A binder at this site on a GLPGLI family protein from Flavobacteriaceae has to cover hydrophobic side chains scattered among charged ones, many of them arginines and lysines on loops. The chemical problem is to bury the greasy surface without cutting off those charges, or the exposed loop backbone, from polar partners.

Target sequence: MKIFTILFLVINSINFIHSQNLKAKITYQATLNNEDFYSRLVKDSTRTQVERDAEINAISSSSPMNFHLFISGTEGLYQAEYDLPTKRSLGYKPNRTGIFARHDNIYYTNLETKEKFYQSFWSKEVLVDLDKVNWKLTQESKKIENYMCYKAIADLESQNIPQMKLIGQVVAWYTPEIPTSFGIQKFNGLPGLTLELITDYDKGKVYYTATKIELNPEEEINIKKPKGKKVSEQEYVELIEKLTNIRRSQRQ

The starting design is a three-helix minibinder of 64 residues: MSDEEERKQLPLLMQFLMHVVEVEKEGKLTDENLRQVASNYAGGDPRLTDTFVRRAKEYLEARK

The predicted pose of the binder on its target:
């Protein structure tokens, strides 16, 4: 009787979270796979050895970076734990992890309105619209942090983002035990909370791991929706090219 | 440096340009300081440092 009562309460608590406005704060840690970055650098024939060694040193001195996913009902906001510093010494060196994990972006999704976009601190006047991710769900499973997780794969075409080119599959491990479709950056829409994500860029792989999961935290979760003019990803690429004076020469 | 090579450096370039603007606003921007900041973002890569310095000067001029 008491065991059935406890199980009933646990089951109803899970259903309560699923059927109510979920409030959660998830901390993810992003890391670079140094060996992938190194191996791709040694194959890069467009660089001299001095140039490759410089980038190897920059990658080797990189450190993990934390990101938060805030969930309040139908809204999700994903951003770095700390903003880019607004005062930097002349000796400041950027953490390469932040470059590839997009420390510069805030990602917003509203499940009710279907809005999905990011705002970069480079262009705070615009919001960059994002398409949904088309996941292939698999039966492959493993436990992560005592959650049963399943593997999903997305075959993403090269993005029209100016900074990095996806060259392989995006892999996510998600748990249906936390029934939310919010996720890391634009990589959401899974039938459960993402606990691991691997992105495969032309320069190397970036790994994200959930390191803290706070369901119904005592702190208030007040999502401030980013404001700005909606633009397409292609329009954003054109804006960045203009700001940086970098020509496109895909044609004459 | 080709346009394709420069495109691959956009994430570093964007953070670098914002730092240059900060240094300019503080009244501390010199050619020496600009090159120091550029080298730190470029990881000491000499060709990328030269590119960053050139792009910073173009960016600051366009903002006038």
């Amino acid at each position: 009787m008491k065991i059935f009562t406890i199980l009933f309460l646990v089951i109803n608590s899970i259903n309560f979270i699923h059927s109510q406005n979920l409030k959660a704060k998830i901390t993810y840690q992003a890391t670079l796979n140094n060996e992938d970055f190194y191996s791709r650098l040694v194959k890069d024939s467009t660089r001299t050895q001095v140039e490759r060694d410089a980038e190897i040193n920059a990658i080797s001195s990189s450190s993990p970076m934390n990101f938060h996913l805030f969930i309040s009902g139908t809204e999700g906001l994903y951003q770095a734990e700390y903003d880019l510093p607004t005062k930097r010494s002349l000796g400041y060196k950027p953490n390469r992890t932040g470059i590839f994990a997009r420390h510069d972006n805030i990602y917003y999704t509203n499940l009710e309105t279907k809005e999905k976009f990011y705002q970069s601190f480079w262009s705070k006047e615009v919001l960059v619209d994002l398409d949904k991710v088309n996941w292939k769900l698999t039966q492959e499973s493993k436990k992560i942090e005592n959650y049963m997780c399943y593997k999903a794969i997305a075959d993403l075409e090269s993005q029209n983002i100016p900074q990095m080119k996806l060259i392989g599959q995006v892999v996510a491990w998600y748990t249906p035990e936390i029934p939310t479709s919010f996720g890391i950056q634009k990589f959401n829409g899974l039938p459960g909370l993402t606990l691991e994500l691997i992105t495969d860029y032309d320069k190397g792989k970036v790994y994200y791991t959930a390191t803290k999961i706070e369901l119904n935290p005592e702190e208030e979760i007040n999502i401030k929706k980013p404001k700005g003019k909606k633009v397409s990803e292609q329009e954003y690429v054109e804006l960045i090219e203009k700001l940086t004076n970098i020509r496109r020469s895909q044609r004459q | 440096m080709s346009d394709e090579e420069e495109r691959k450096q956009l994430p570093l370039l964007m953070q670098f340009l914002m730092h240059v603007v900060e240094v300019e606003k503080e009244g501390k921007l010199t050619d020496e300081n600009l090159r120091q900041v550029a080298s730190n973002y470029a990881g000491g890569d000499p060709r990328l440092t030269d590119t960053f310095v050139r792009r910073a000067k173009e960016y600051l001029e366009a903002r006038k």

All structures here are computer models, and every effect on binding is predicted from them rather than measured. Each trial edits the template, meaning the best design so far, and is compared with it.

With D3E, the predicted association of the binder with the target seems to hold. Asp3, near the start of binder helix 1, rests against target Arg247, while the longer Glu3 only grazes target Arg248. Both keep a negative charge beside this basic stretch, which may be why the swap matters little. The starting design remains the template.

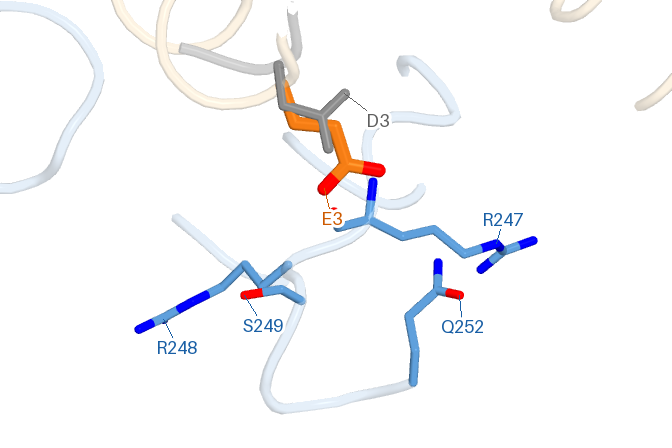
D3E beside target Arg247 and Arg248, with the old side chain in gray, the new one in orange and target residues in blue. Only one of the repeated predictions is pictured each time, with dashes for its possible hydrogen bonds; the discussion ignores those that don't recur across predictions.

M14A+E22N is a large predicted loss for binding. On helix 1, Met14 lies against target Trp122 and Ile240, and Glu22 makes a salt bridge with target Arg88 and a hydrogen bond to its backbone. The variant cannot be placed reliably on the target. Losing hydrophobic bulk and losing the charge could each hurt, but this trial does not separate them.

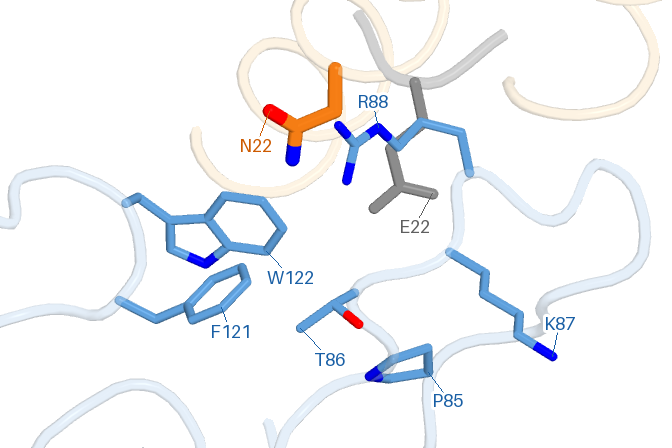
E22N near target Thr86, Lys87, Arg88 and Trp122.

Flagging L10D: probably looser than the template, by prediction. Leu10 on helix 1 sits against target Ile240 and Thr244. Asp10 instead pairs with target Arg47, and the binder shifts. Its Tyr59 reaches target Thr244, but its Leu13, Asp45 and Pro46 lose their packing against target Thr244, Glu51 and Val50, respectively. The new salt bridge apparently does not repay the lost packing.

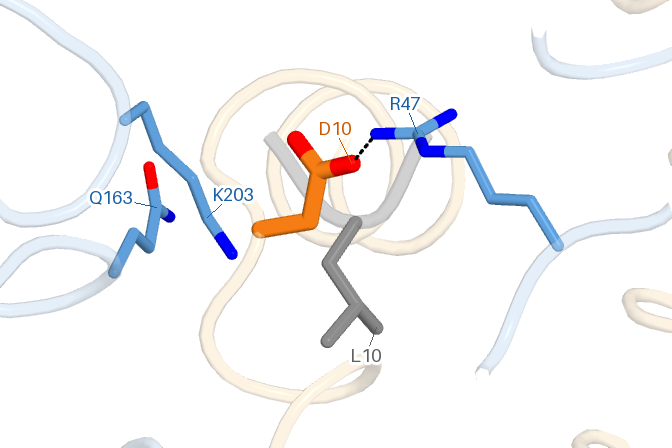
L10D with target Arg47, Gln163 and Lys203, the old binder laid onto the new pose.

For L13Y+M18K, the computed consequence is that binding holds. On helix 1, Tyr13 keeps the leucine's contact with target Thr244, hydrogen-bonds to that residue's backbone and reaches target Ile246. Lys18 lies against target Trp122 as Met18 does, and the backbone of binder Gln15 gains a hydrogen bond to target Arg88. The added contacts bring no clear benefit, so the template stays.

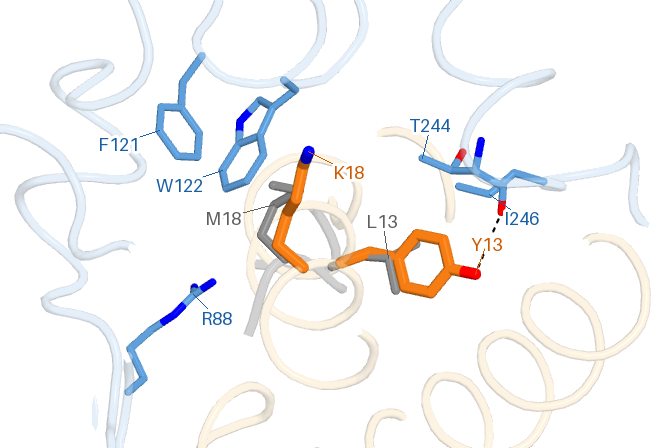
L13Y+M18K among target Arg88, Trp122, Thr244 and Ile246.

The M18R variant shows essentially unchanged predicted binding and is not kept. Arg18 still covers target Trp122 and adds a hydrogen bond to its backbone. Methionine, lysine and arginine all have a long, flexible stem to lay against the ring, which may be all this position needs.

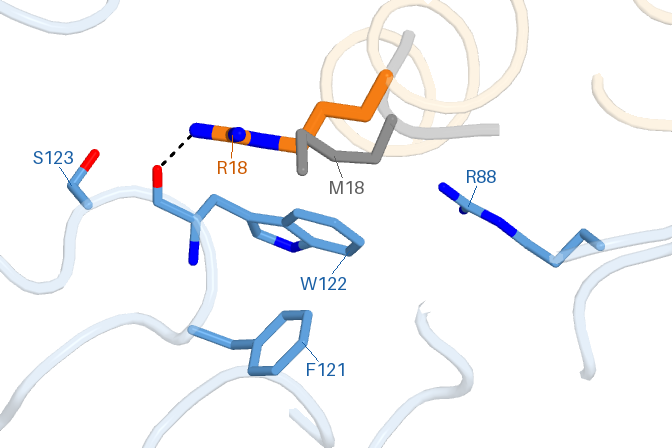
M18R beside target Phe121, Trp122 and Ser123.

E26D+A42D, within the binding region, is predicted to strongly disfavor binding. Glu26 on helix 1 only brushes target Lys87, as Ala42 on helix 2 does target Arg96. The variant has no dependable bound model, and such light contacts do not explain so large a drop. Aspartate is a poor helix former, which could matter at either position.

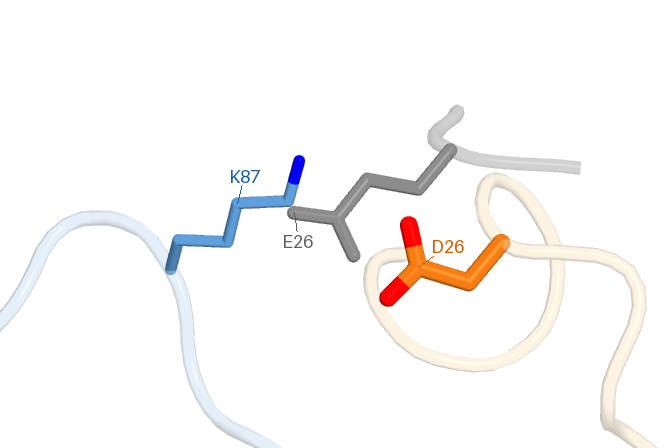
E26D next to target Lys87.

With P11R+L12Y, the modelled association seems to deteriorate sharply. Both original helix 1 residues touch target Ile99, with Pro11 also meeting target Gln163 and Leu12 target Arg96. The variant's position on the target is uncertain. Crowding, or an extra positive charge near a basic surface, might be responsible, though neither edit can be singled out.

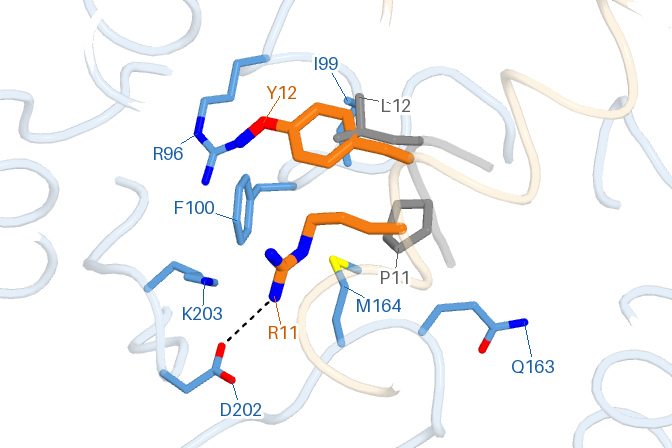
P11R+L12Y near target Arg96, Ile99 and Gln163.

P46I is a predicted loss for binding. Pro46, at the start of helix 3, fits against target Val50, whereas Ile46 finds no lasting contact. Proline often suits the first turn of a helix, so its shape may count for more here than added hydrophobic surface.

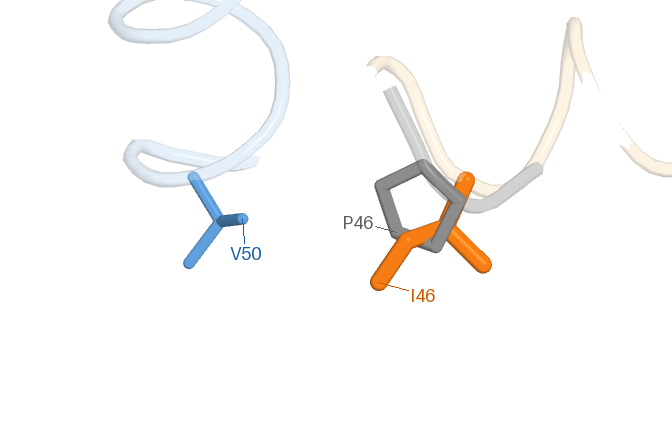
P46I beside target Val50.

Flagging E22R: expected to be looser than the template. Glu22's salt bridge and hydrogen bond with target Arg88 give way to simple packing of Arg22 against target Thr86. The reversal puts a positive charge by a basic loop. A preference for an acid here would also fit the result for M14A+E22N.

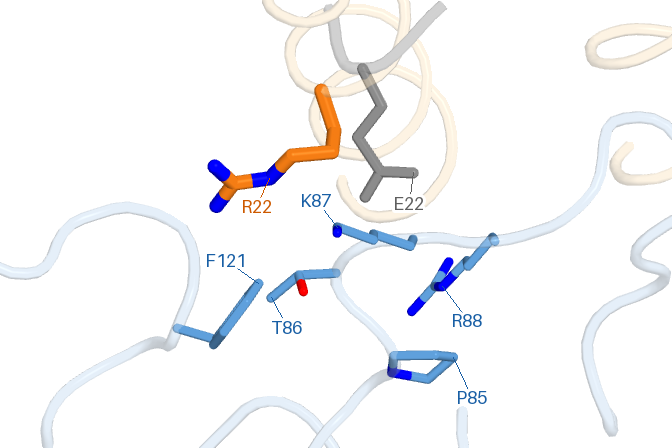
E22R alongside target Thr86, Lys87 and Arg88.

For Q15E+Q36L, the computed consequence is that binding improves. Glu15 on helix 1 keeps the glutamine's packing against target Ile99 and Trp122, and adds a salt bridge to target Arg88 and a hydrogen bond to target His103. On helix 2, Leu36 meets target Leu90 as Gln36 does, but with a nonpolar side chain. Charge pairing, a better hydrophobic match or both could explain the gain, which comes even though binder Arg55 now lies near the like charge of target Arg247. Both edits enter the template.

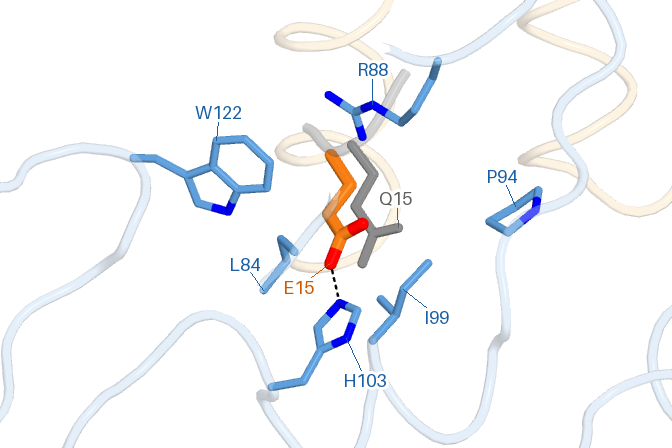
Q15E among target Arg88, Ile99, His103 and Trp122.

The D3E variant of this new template shows about the same predicted binding. Asp3 now leans on target Arg248, which Glu3 only skims. Binder Arg55 is no longer close to target Arg247, but to no evident advantage, and Asp3 stays.

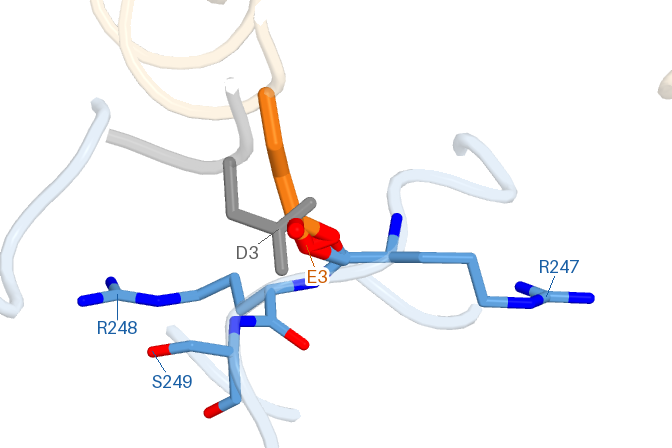
D3E near target Arg247, Arg248 and Ser249.

P11I, within the binding face of helix 1, is predicted to favor binding. In the template, Pro11 touches target Ile99 and Arg102. Ile11 keeps both and extends to target Ile161 and Gln163. The backbone of binder residues 10 to 12 now hydrogen-bonds to Gln163, binder Arg7 meets target Ile246, and binder Arg55 is clear of target Arg247. Isoleucine probably fills the space better, and it restores the backbone NH that proline lacks. The edit joins the template.

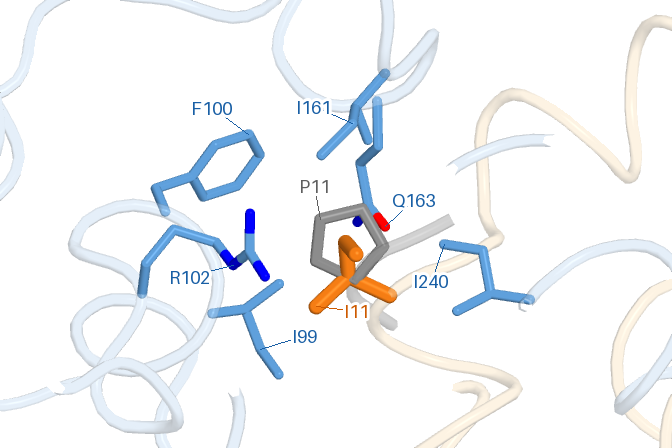
P11I surrounded by target Ile99, Arg102, Ile161 and Gln163.

With Y41F, the predicted association seems to deteriorate. Phe41 on helix 2 retains the ring's contacts with target Tyr92 and Pro94, and its backbone still bonds to target Arg96, but the tyrosine's hydrogen bond to target Arg88 is gone. Binder His19 and Glu22 also lose their bonds to the Arg88 backbone, and His19 parts from Tyr92. A new bond from the backbone of binder Lys8 to target Lys203 does not compensate. The hydroxyl appears to organize a wider polar network, and Tyr41 stays.

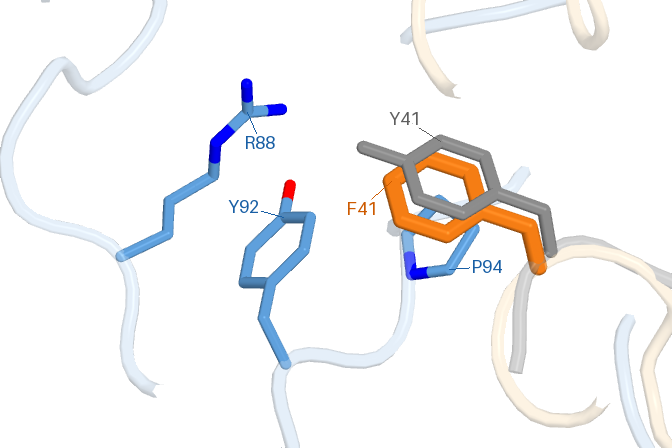
Y41F with target Arg88, Tyr92 and Pro94.

A42T is a computed loss for binding. Ala42 scarcely reaches target Arg96, while Thr42 bonds through its backbone to target Lys203. Elsewhere, binder Arg7 leaves target Ile246, binder Leu10 loses its bond to target Gln163, and binder Leu36 comes off target Leu90. A branched side chain may subtly disturb helix 2. A preference for alanine would also be consistent with E26D+A42D.

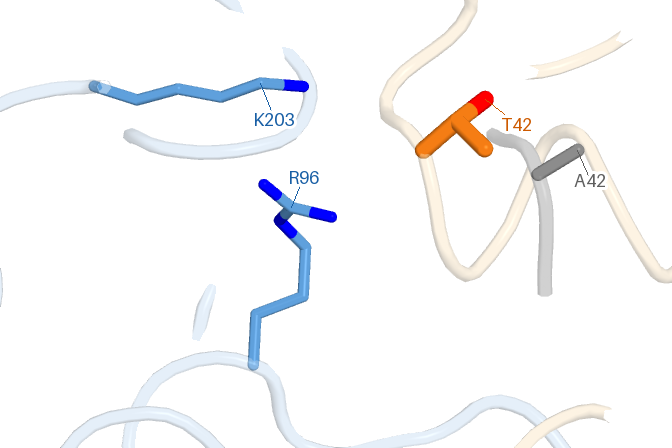
A42T near target Arg96 and Lys203.

Flagging N40Y: probably looser than the template, as modelled. Asn40 on helix 2 hydrogen-bonds to the backbone of target Leu90 and rests against target Lys93. Tyr40 touches target Lys93 and Pro94 but lacks that bond, and the binder moves. Its Glu6 picks up target Arg248 and Ser249, while its Arg7 loses target Pro162 and Ile246 and a salt bridge with target Glu241. The ring is likely too large to stand in for the short amide.

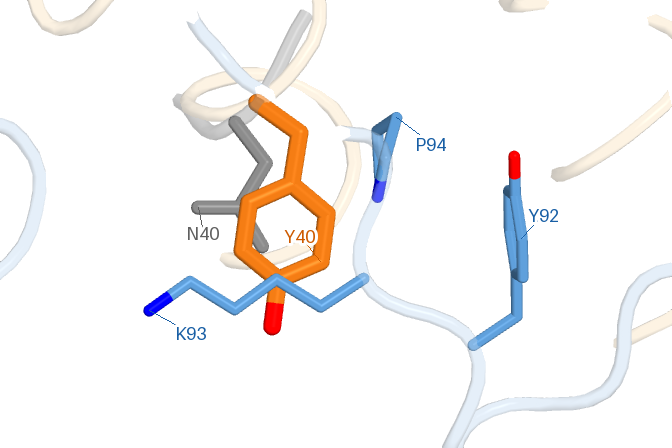
N40Y with target Tyr92, Lys93 and Pro94, the old binder laid onto the new pose.

The best design overall is P11I+Q15E+Q36L, predicted to bind far better than the start, with a confidently modelled interface: MSDEEERKQLILLMEFLMHVVEVEKEGKLTDENLRLVASNYAGGDPRLTDTFVRRAKEYLEARK

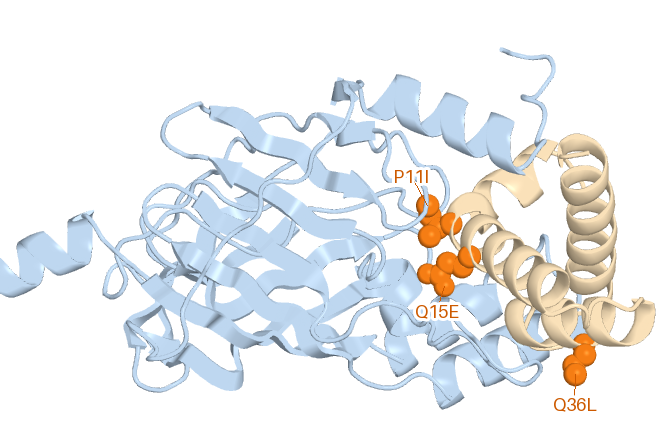
The final complex, with the target in pale blue, the binder in pale orange and the side chains changed by P11I+Q15E+Q36L as orange spheres.

The predictions favor a binder whose helix 1 presents a hydrophobic face, with Leu10 and Met14 against target Ile240 and Thr244, and Ile11 and Leu12 around target Ile99. Single edits support leucine at 10 and isoleucine at 11, while the case for positions 12 and 14 rests on paired edits.

They also favor polar partners for the target loop around Arg88: an acid at binder position 22, the tyrosine hydroxyl at 41 and a short amide at 40. Binder Glu15 and Leu36 are supported as a pair. In the final model, Leu36 covers target Leu90 and Glu15 bonds to target His103, though its salt bridge to Arg88 does not persist.

Binder position 3 accepts either acid, and position 18 tolerates long basic side chains over target Trp122. The predictions favor keeping Ala42 and Pro46, and avoiding aspartate at 10, a positive charge at 22, a bulky ring at 40 and the combination of Arg11 with Tyr12.